# Substitutions in a minibinder against a phage portal protein

An arginine sits in a loop of this phage portal protein, followed closely by a proline and a glutamate. The binding site also includes a neighbouring strand, a proline-rich loop and a helix bearing hydrophobic side chains.

The target sequence, possibly a single domain: MHIYYYDENFKYQGEDVITDYDEIPKNATDVRPQEGLYLPAYDENKRQWFESASKEYIDNLQPDPLPPDAVTMLKKQVALLTLQVSQMQRGGAS

The 86-residue starting binder: GRVRAMVFLYPEPGRGLYIFFALVNDRRVVLLMPYSASDEAVLEMKRRLRRMFPGRPLNMFSYESEERLERALREHARELLREAQQ

Predicted complex (target, then binder):
Amino acid sequence: MHIYYYDENFKYQGEDVITDYDEIPKNATDVRPQEGLYLPAYDENKRQWFESASKEYIDNLQPDPLPPDAVTMLKKQVALLTLQVSQMQRGGAS
Amino acid sequence: GRVRAMVFLYPEPGRGLYIFFALVNDRRVVLLMPYSASDEAVLEMKRRLRRMFPGRPLNMFSYESEERLERALREHARELLREAQQ
């Protein structure tokens, strides 16, 4: 079963897949967050996730200048692999 | 810092191709997985990463789009870089 962790402020903090025989930890739920949430927060009473991000937070989401060694390398790897996947899709299906 | 990035391609018959991203420092592994990934695919990725990096905690997060993936990669990379400096 898929579970979703939240912190002491009820903010999404990751997820895991456990067996159906395992107990769900106290800081986790089996309720899946809906798509589109920027800062998912969990309401234990309603058993629902909701958007906790302010409009200001969302409007100010922009890339920070990043250290060139770590994140630049990640972007290159993602770009190369995206290209590889596109080439595989073009070569395989039609 | 010392953060490694890896990408895993996981083909699943009848469902297409899942793309998993891992960020690794000396202390833990962060896995970013497609929102649509099956539990079977997630369990297989857990097994592979536990074998590759034994004893390092594994923290898993979903991504639902390229924009959200890029943001998550950047934020988790910054966190992992700070840890490596401590």

All structures and outcomes here came from prediction rather than measurement. Each design was built on the current lead, initially the starting binder, and compared with it.

## A5P and E64D

With A5P and E64D, the predicted interface was about as stable as before. Binder A5 had only grazed the target helix, while proline rested against its A70 and L74. The shorter acid at binder position 64 kept the hydrogen bond to target G36's backbone and stayed near the like-charged E35. The lead was unchanged.

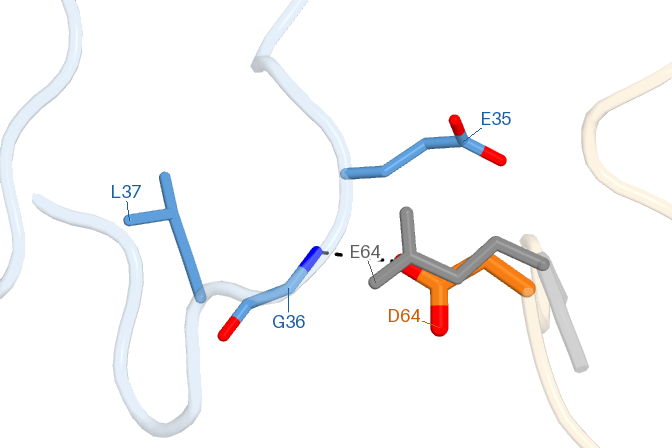
E64D beside target E35, G36 and L37, with the old side chain gray, the new one orange and the target blue. Each close-up shows one of several predicted models, with close polar atoms joined by dashes; a bond that most other predictions lack is treated as absent in the text.

## A5P, E64D, E70D and L81E

Predicted affinity improved with A5P, E64D, E70D and L81E. Binder E70 had lacked a steady partner, but D70 formed a salt bridge with target K75. Binder P5 also reached target M73, while L81E traded contact with target A70 for a faint touch on P68 and D69. Since A5P and E64D had been neutral as a pair, the gain probably required at least one of the other two. This became the current lead.

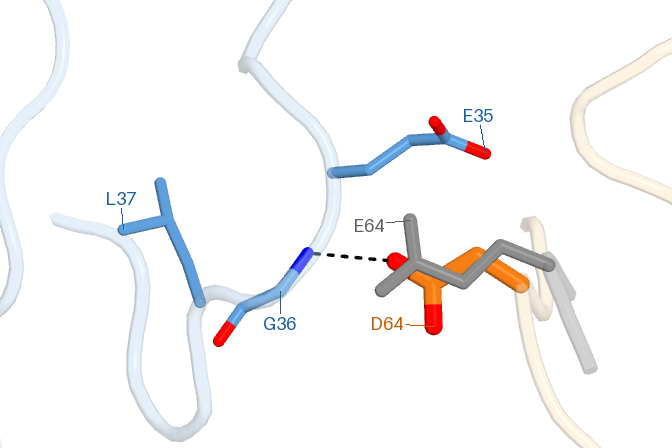
E64D with target E35, G36 and L37.

## Y35L, D39R, F61I and D64Q

In silico, Y35L, D39R, F61I and D64Q looked like a major downgrade. No reliable binding arrangement emerged. In the lead, binder Y35 hydrogen-bonded to target R32 and P33, D39 bonded to target H2, and F61 lay along target Y12, Q13 and G14. Losing both aromatic rings and reversing a charge could each have hurt.

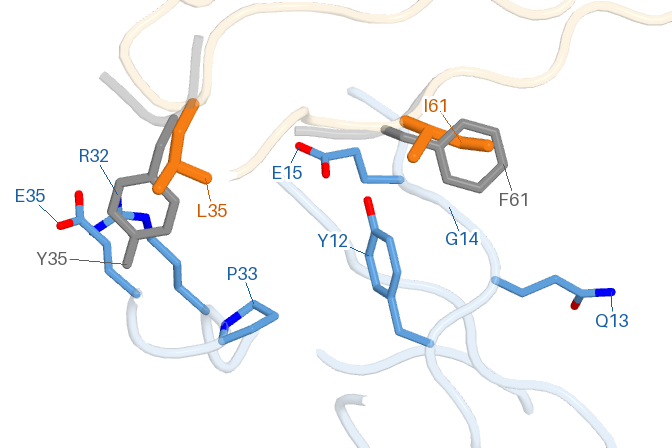
Y35L and F61I near target Y12, G14, R32 and E35.

## L9Y, Y35E, K46R and D64E

L9Y, Y35E, K46R and D64E were expected to lower affinity sharply, and the binder could not be placed with confidence. Y35E replaced a ring lying against target E35 with a like charge, a plausible liability. Binder K46's salt bridge to target D16 may also have been disturbed, but neither effect was isolated.

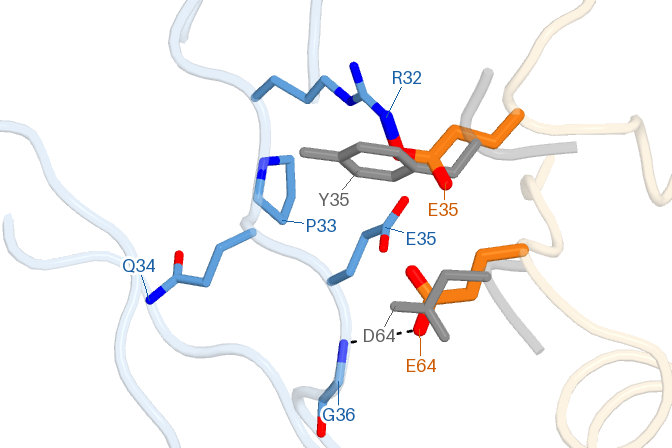
Y35E and D64E around target R32, E35 and G36.

## Y35E, K46L, D64W and R74F

Y35E, K46L, D64W and R74F were classed as strongly affinity-reducing in the prediction. The model found no dependable complex. Besides losing its Y35 ring, the binder lost the charge that paired with target D16 and the arginine that lay along target P63, P67 and V71.

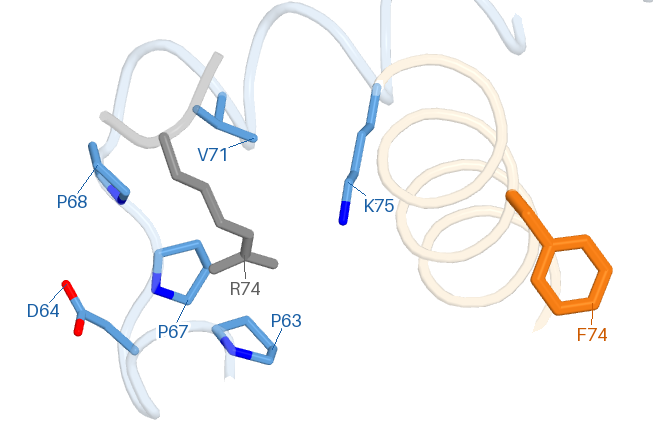
R74F laid onto the earlier design's pose, near target P63, D64, P67 and V71.

## D70L and L73V

Following D70L and L73V, the target was predicted to be bound less well than by the lead. Leucine at binder position 70 touched target K75 but could not form the salt bridge. The smaller V73 kept target L74 and lost V71. Either loss could have contributed.

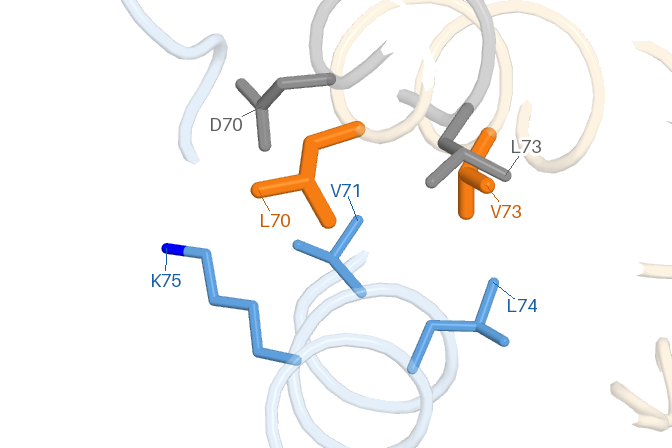
L73V and D70L facing target V71, L74 and K75.

## D39S and L43F

The modelled interface after D39S and L43F was far less stable. Serine lost the hydrogen bond to target H2 and hardly reached V17. Binder F43 touched target I18 as well as V17, but that extra contact did not compensate, and contacts with target P67, P68 and A70 also disappeared.

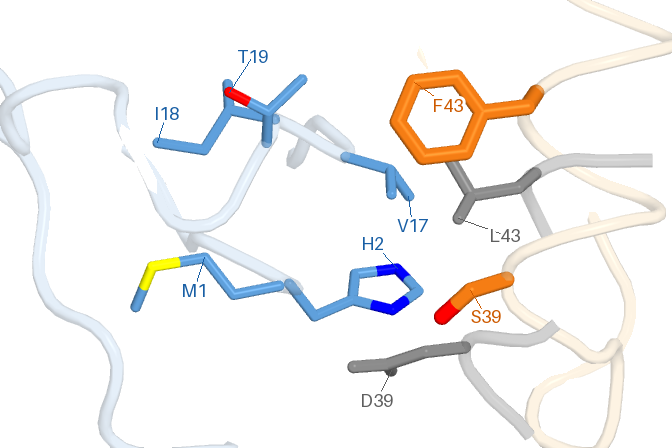
D39S and L43F near target H2, V17 and I18.

## L9F and Y35H

Predicted affinity was compromised by L9F and Y35H. Binder F9 made fuller contact with target L81 than leucine had. H35 kept the hydrogen bonds to target R32 but lost the one to P33's backbone, perhaps because histidine has less reach than tyrosine.

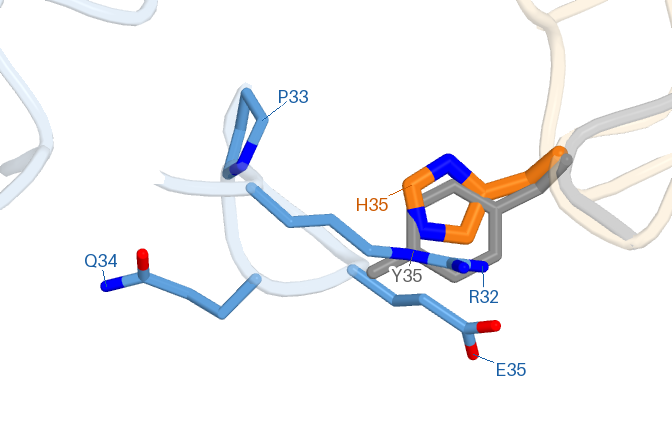
Y35H beside target R32, P33 and E35.

## Y35F and E81A

Checked computationally, Y35F and E81A looked like a downgrade. Phenylalanine still lay against target R32 and E35, but without the hydroxyl it lost the side-chain hydrogen bonds to R32 and P33. Binder A81 gave up only a marginal contact, so the hydroxyl seemed the likelier cause.

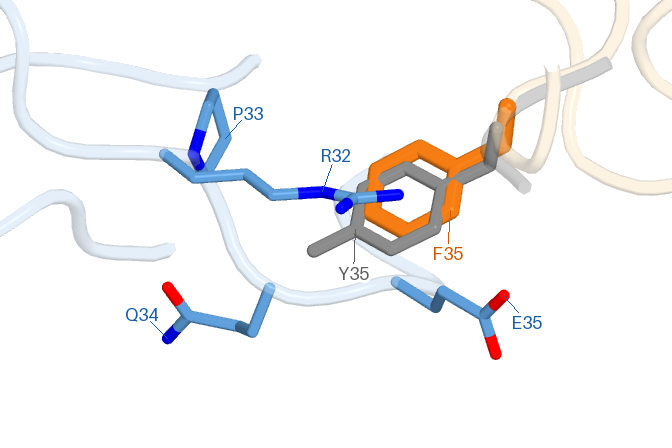
Y35F beside target R32, P33 and E35.

## L23I, D39Q, V42Y and S62N

L23I, D39Q, V42Y and S62N were expected to weaken binding severely, leaving no trustworthy placement. Binder V42 had sat against target V17, where tyrosine may have been too bulky. The substitutions also altered binder D39, the partner of target H2, and S62, whose hydroxyl bonded to target E15.

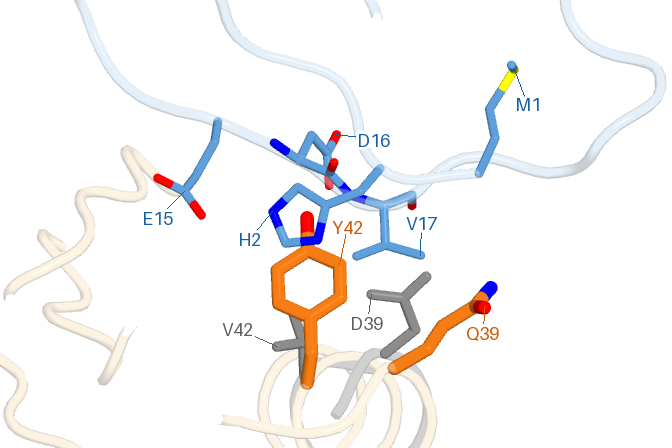
D39Q and V42Y laid onto the earlier design's pose, near target H2, D16 and V17.

## F21Y and L43M

The prediction classed F21Y and L43M as affinity-neutral. Binder Y21 covered target L74 and V78 as phenylalanine had, and M43 kept the contact with target V17. Both apparently preserved the hydrophobic fit, and neither was carried forward.

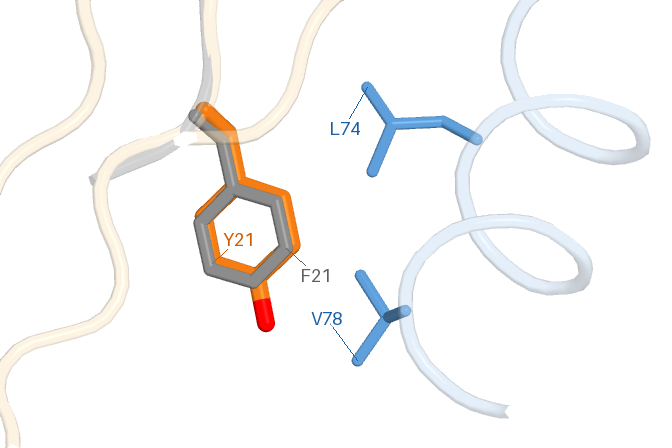
F21Y against target L74 and V78.

## K46V and R74K

After K46V and R74K, predicted binding was far worse than the lead's, with no credible docking. Valine could supply neither binder K46's salt bridge to target D16 nor its hydrogen bond to V17's backbone. Lysine kept binder R74's charge but lacked the flat guanidinium group, so it could not be assumed harmless.

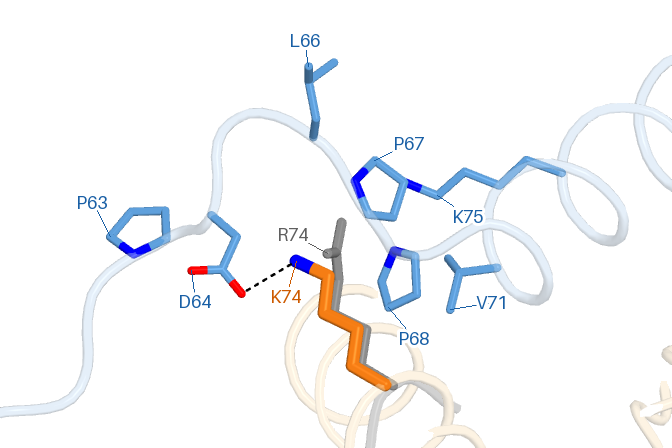
R74K near target P63, D64, P67 and V71.

## D39S and M60E

D39S and M60E left the predicted interface much less stable, and its geometry uncertain. Binder M60 had paired backbone to backbone with target E15, its side chain lying against E15 and D16. Glutamate there would probably be repelled, although D39S also removed the acid that bonded to target H2.

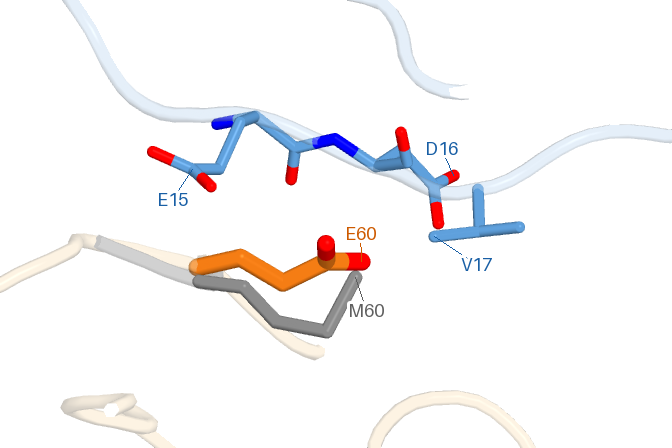
M60E laid onto the earlier design's pose, beside target E15, D16 and V17.

## V7I and L9P

Computed affinity rose with V7I and L9P. Binder V7 had touched target L74, V78 and L81, whereas I7 settled against Q77 and V78. P9 made firm contact with target L81, which leucine had only brushed. The pair may have fitted the helix more closely, and this design became the current lead.

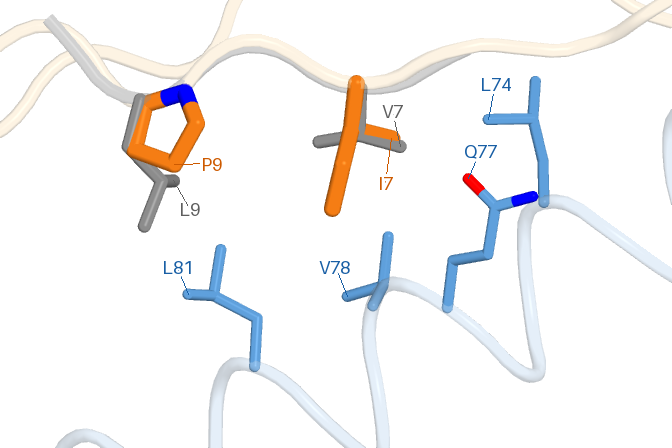
V7I and L9P along target L74, Q77, V78 and L81.

## P5D, D39E, L43I and R71A

In silico, P5D, D39E, L43I and R71A amounted to a large downgrade. Binder D5 left the hydrophobic patch of target A70, M73 and L74, and A71 lost target L61. Binder E39 touched target M1 and V17 but no longer bonded to H2, while I43 kept V17. The whole binder shifted, so no single loss could be blamed.

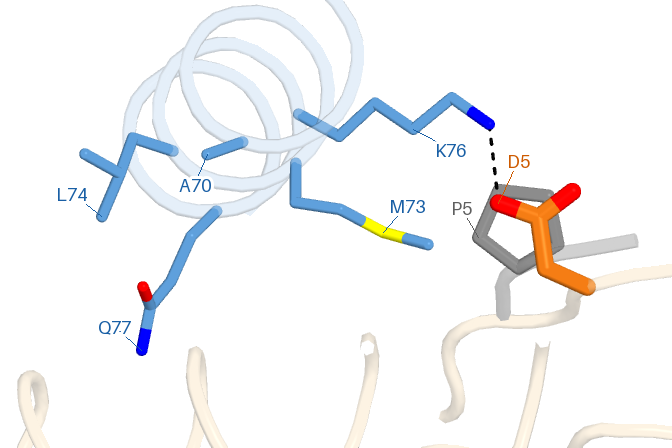
P5D near target A70, M73 and L74.

## V24A and R47E

V24A and R47E were expected to leave affinity intact. Neither binder position made steady contact with the target before or after, which probably explains why even a charge reversal was tolerated. The lead stayed as it was.

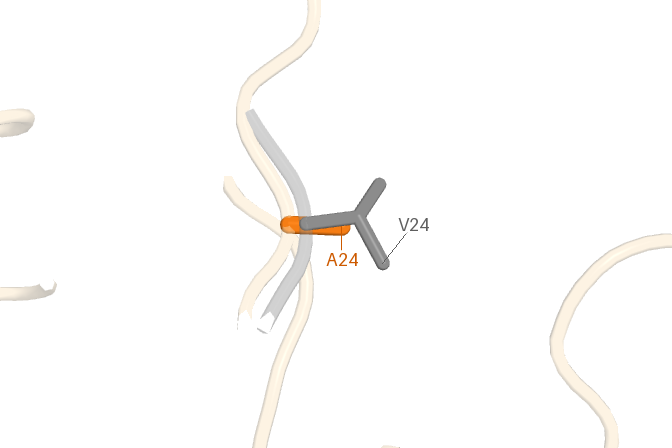
V24A, with no target residue close enough to be drawn.

## D70I and A77K

D70I and A77K were classed as affinity-reducing in the model. Binder I70 touched target V71 and K75 but gave up the salt bridge, as leucine had. Binder A77 had nestled against target P68, whereas the longer lysine found no steady partner.

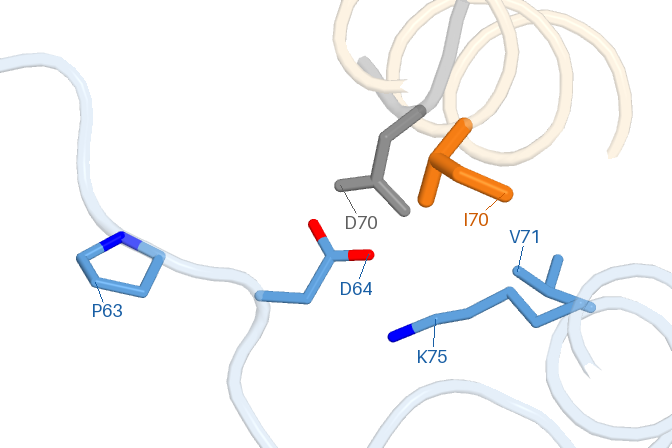
D70I near target V71 and K75.

## The final design

The best design was the lead produced by V7I and L9P, which also carried A5P, E64D, E70D and L81E. It was predicted to bind far better than the start, with a confidently modelled interface.

Its sequence: GRVRPMIFPYPEPGRGLYIFFALVNDRRVVLLMPYSASDEAVLEMKRRLRRMFPGRPLNMFSYDSEERLDRALREHARELEREAQQ

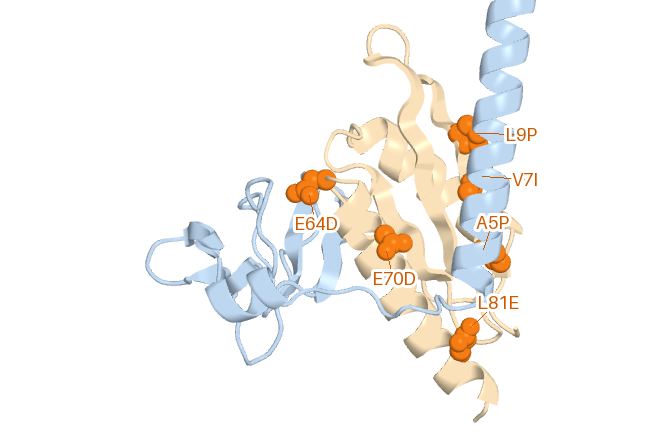
The whole final complex, target pale blue and binder pale orange, with side chains that differ from the start as orange spheres.

## What this target wants

At the target's R32 loop, the predictions favored tyrosine at binder position 35, offering both a ring and a hydroxyl. Along the target strand, they favored keeping binder D39 for H2 and K46 for D16, with moderately sized hydrophobic residues at 42 and 43 against V17. Binder M60, F61 and S62 completed that contact.

Against the target helix, they favored nonpolar side chains at binder P5, I7, P9 and L73, an aromatic ring at 21, and D70 opposite target K75. Binder R74 and a small A77 lined the proline-rich loop.

Designs generally fared worse in prediction when they traded a salt bridge or hydrogen bond for hydrophobic contact, or put an acid beside the target's acids or hydrophobic patch. Every substitution came with others, so these preferences remain inferences.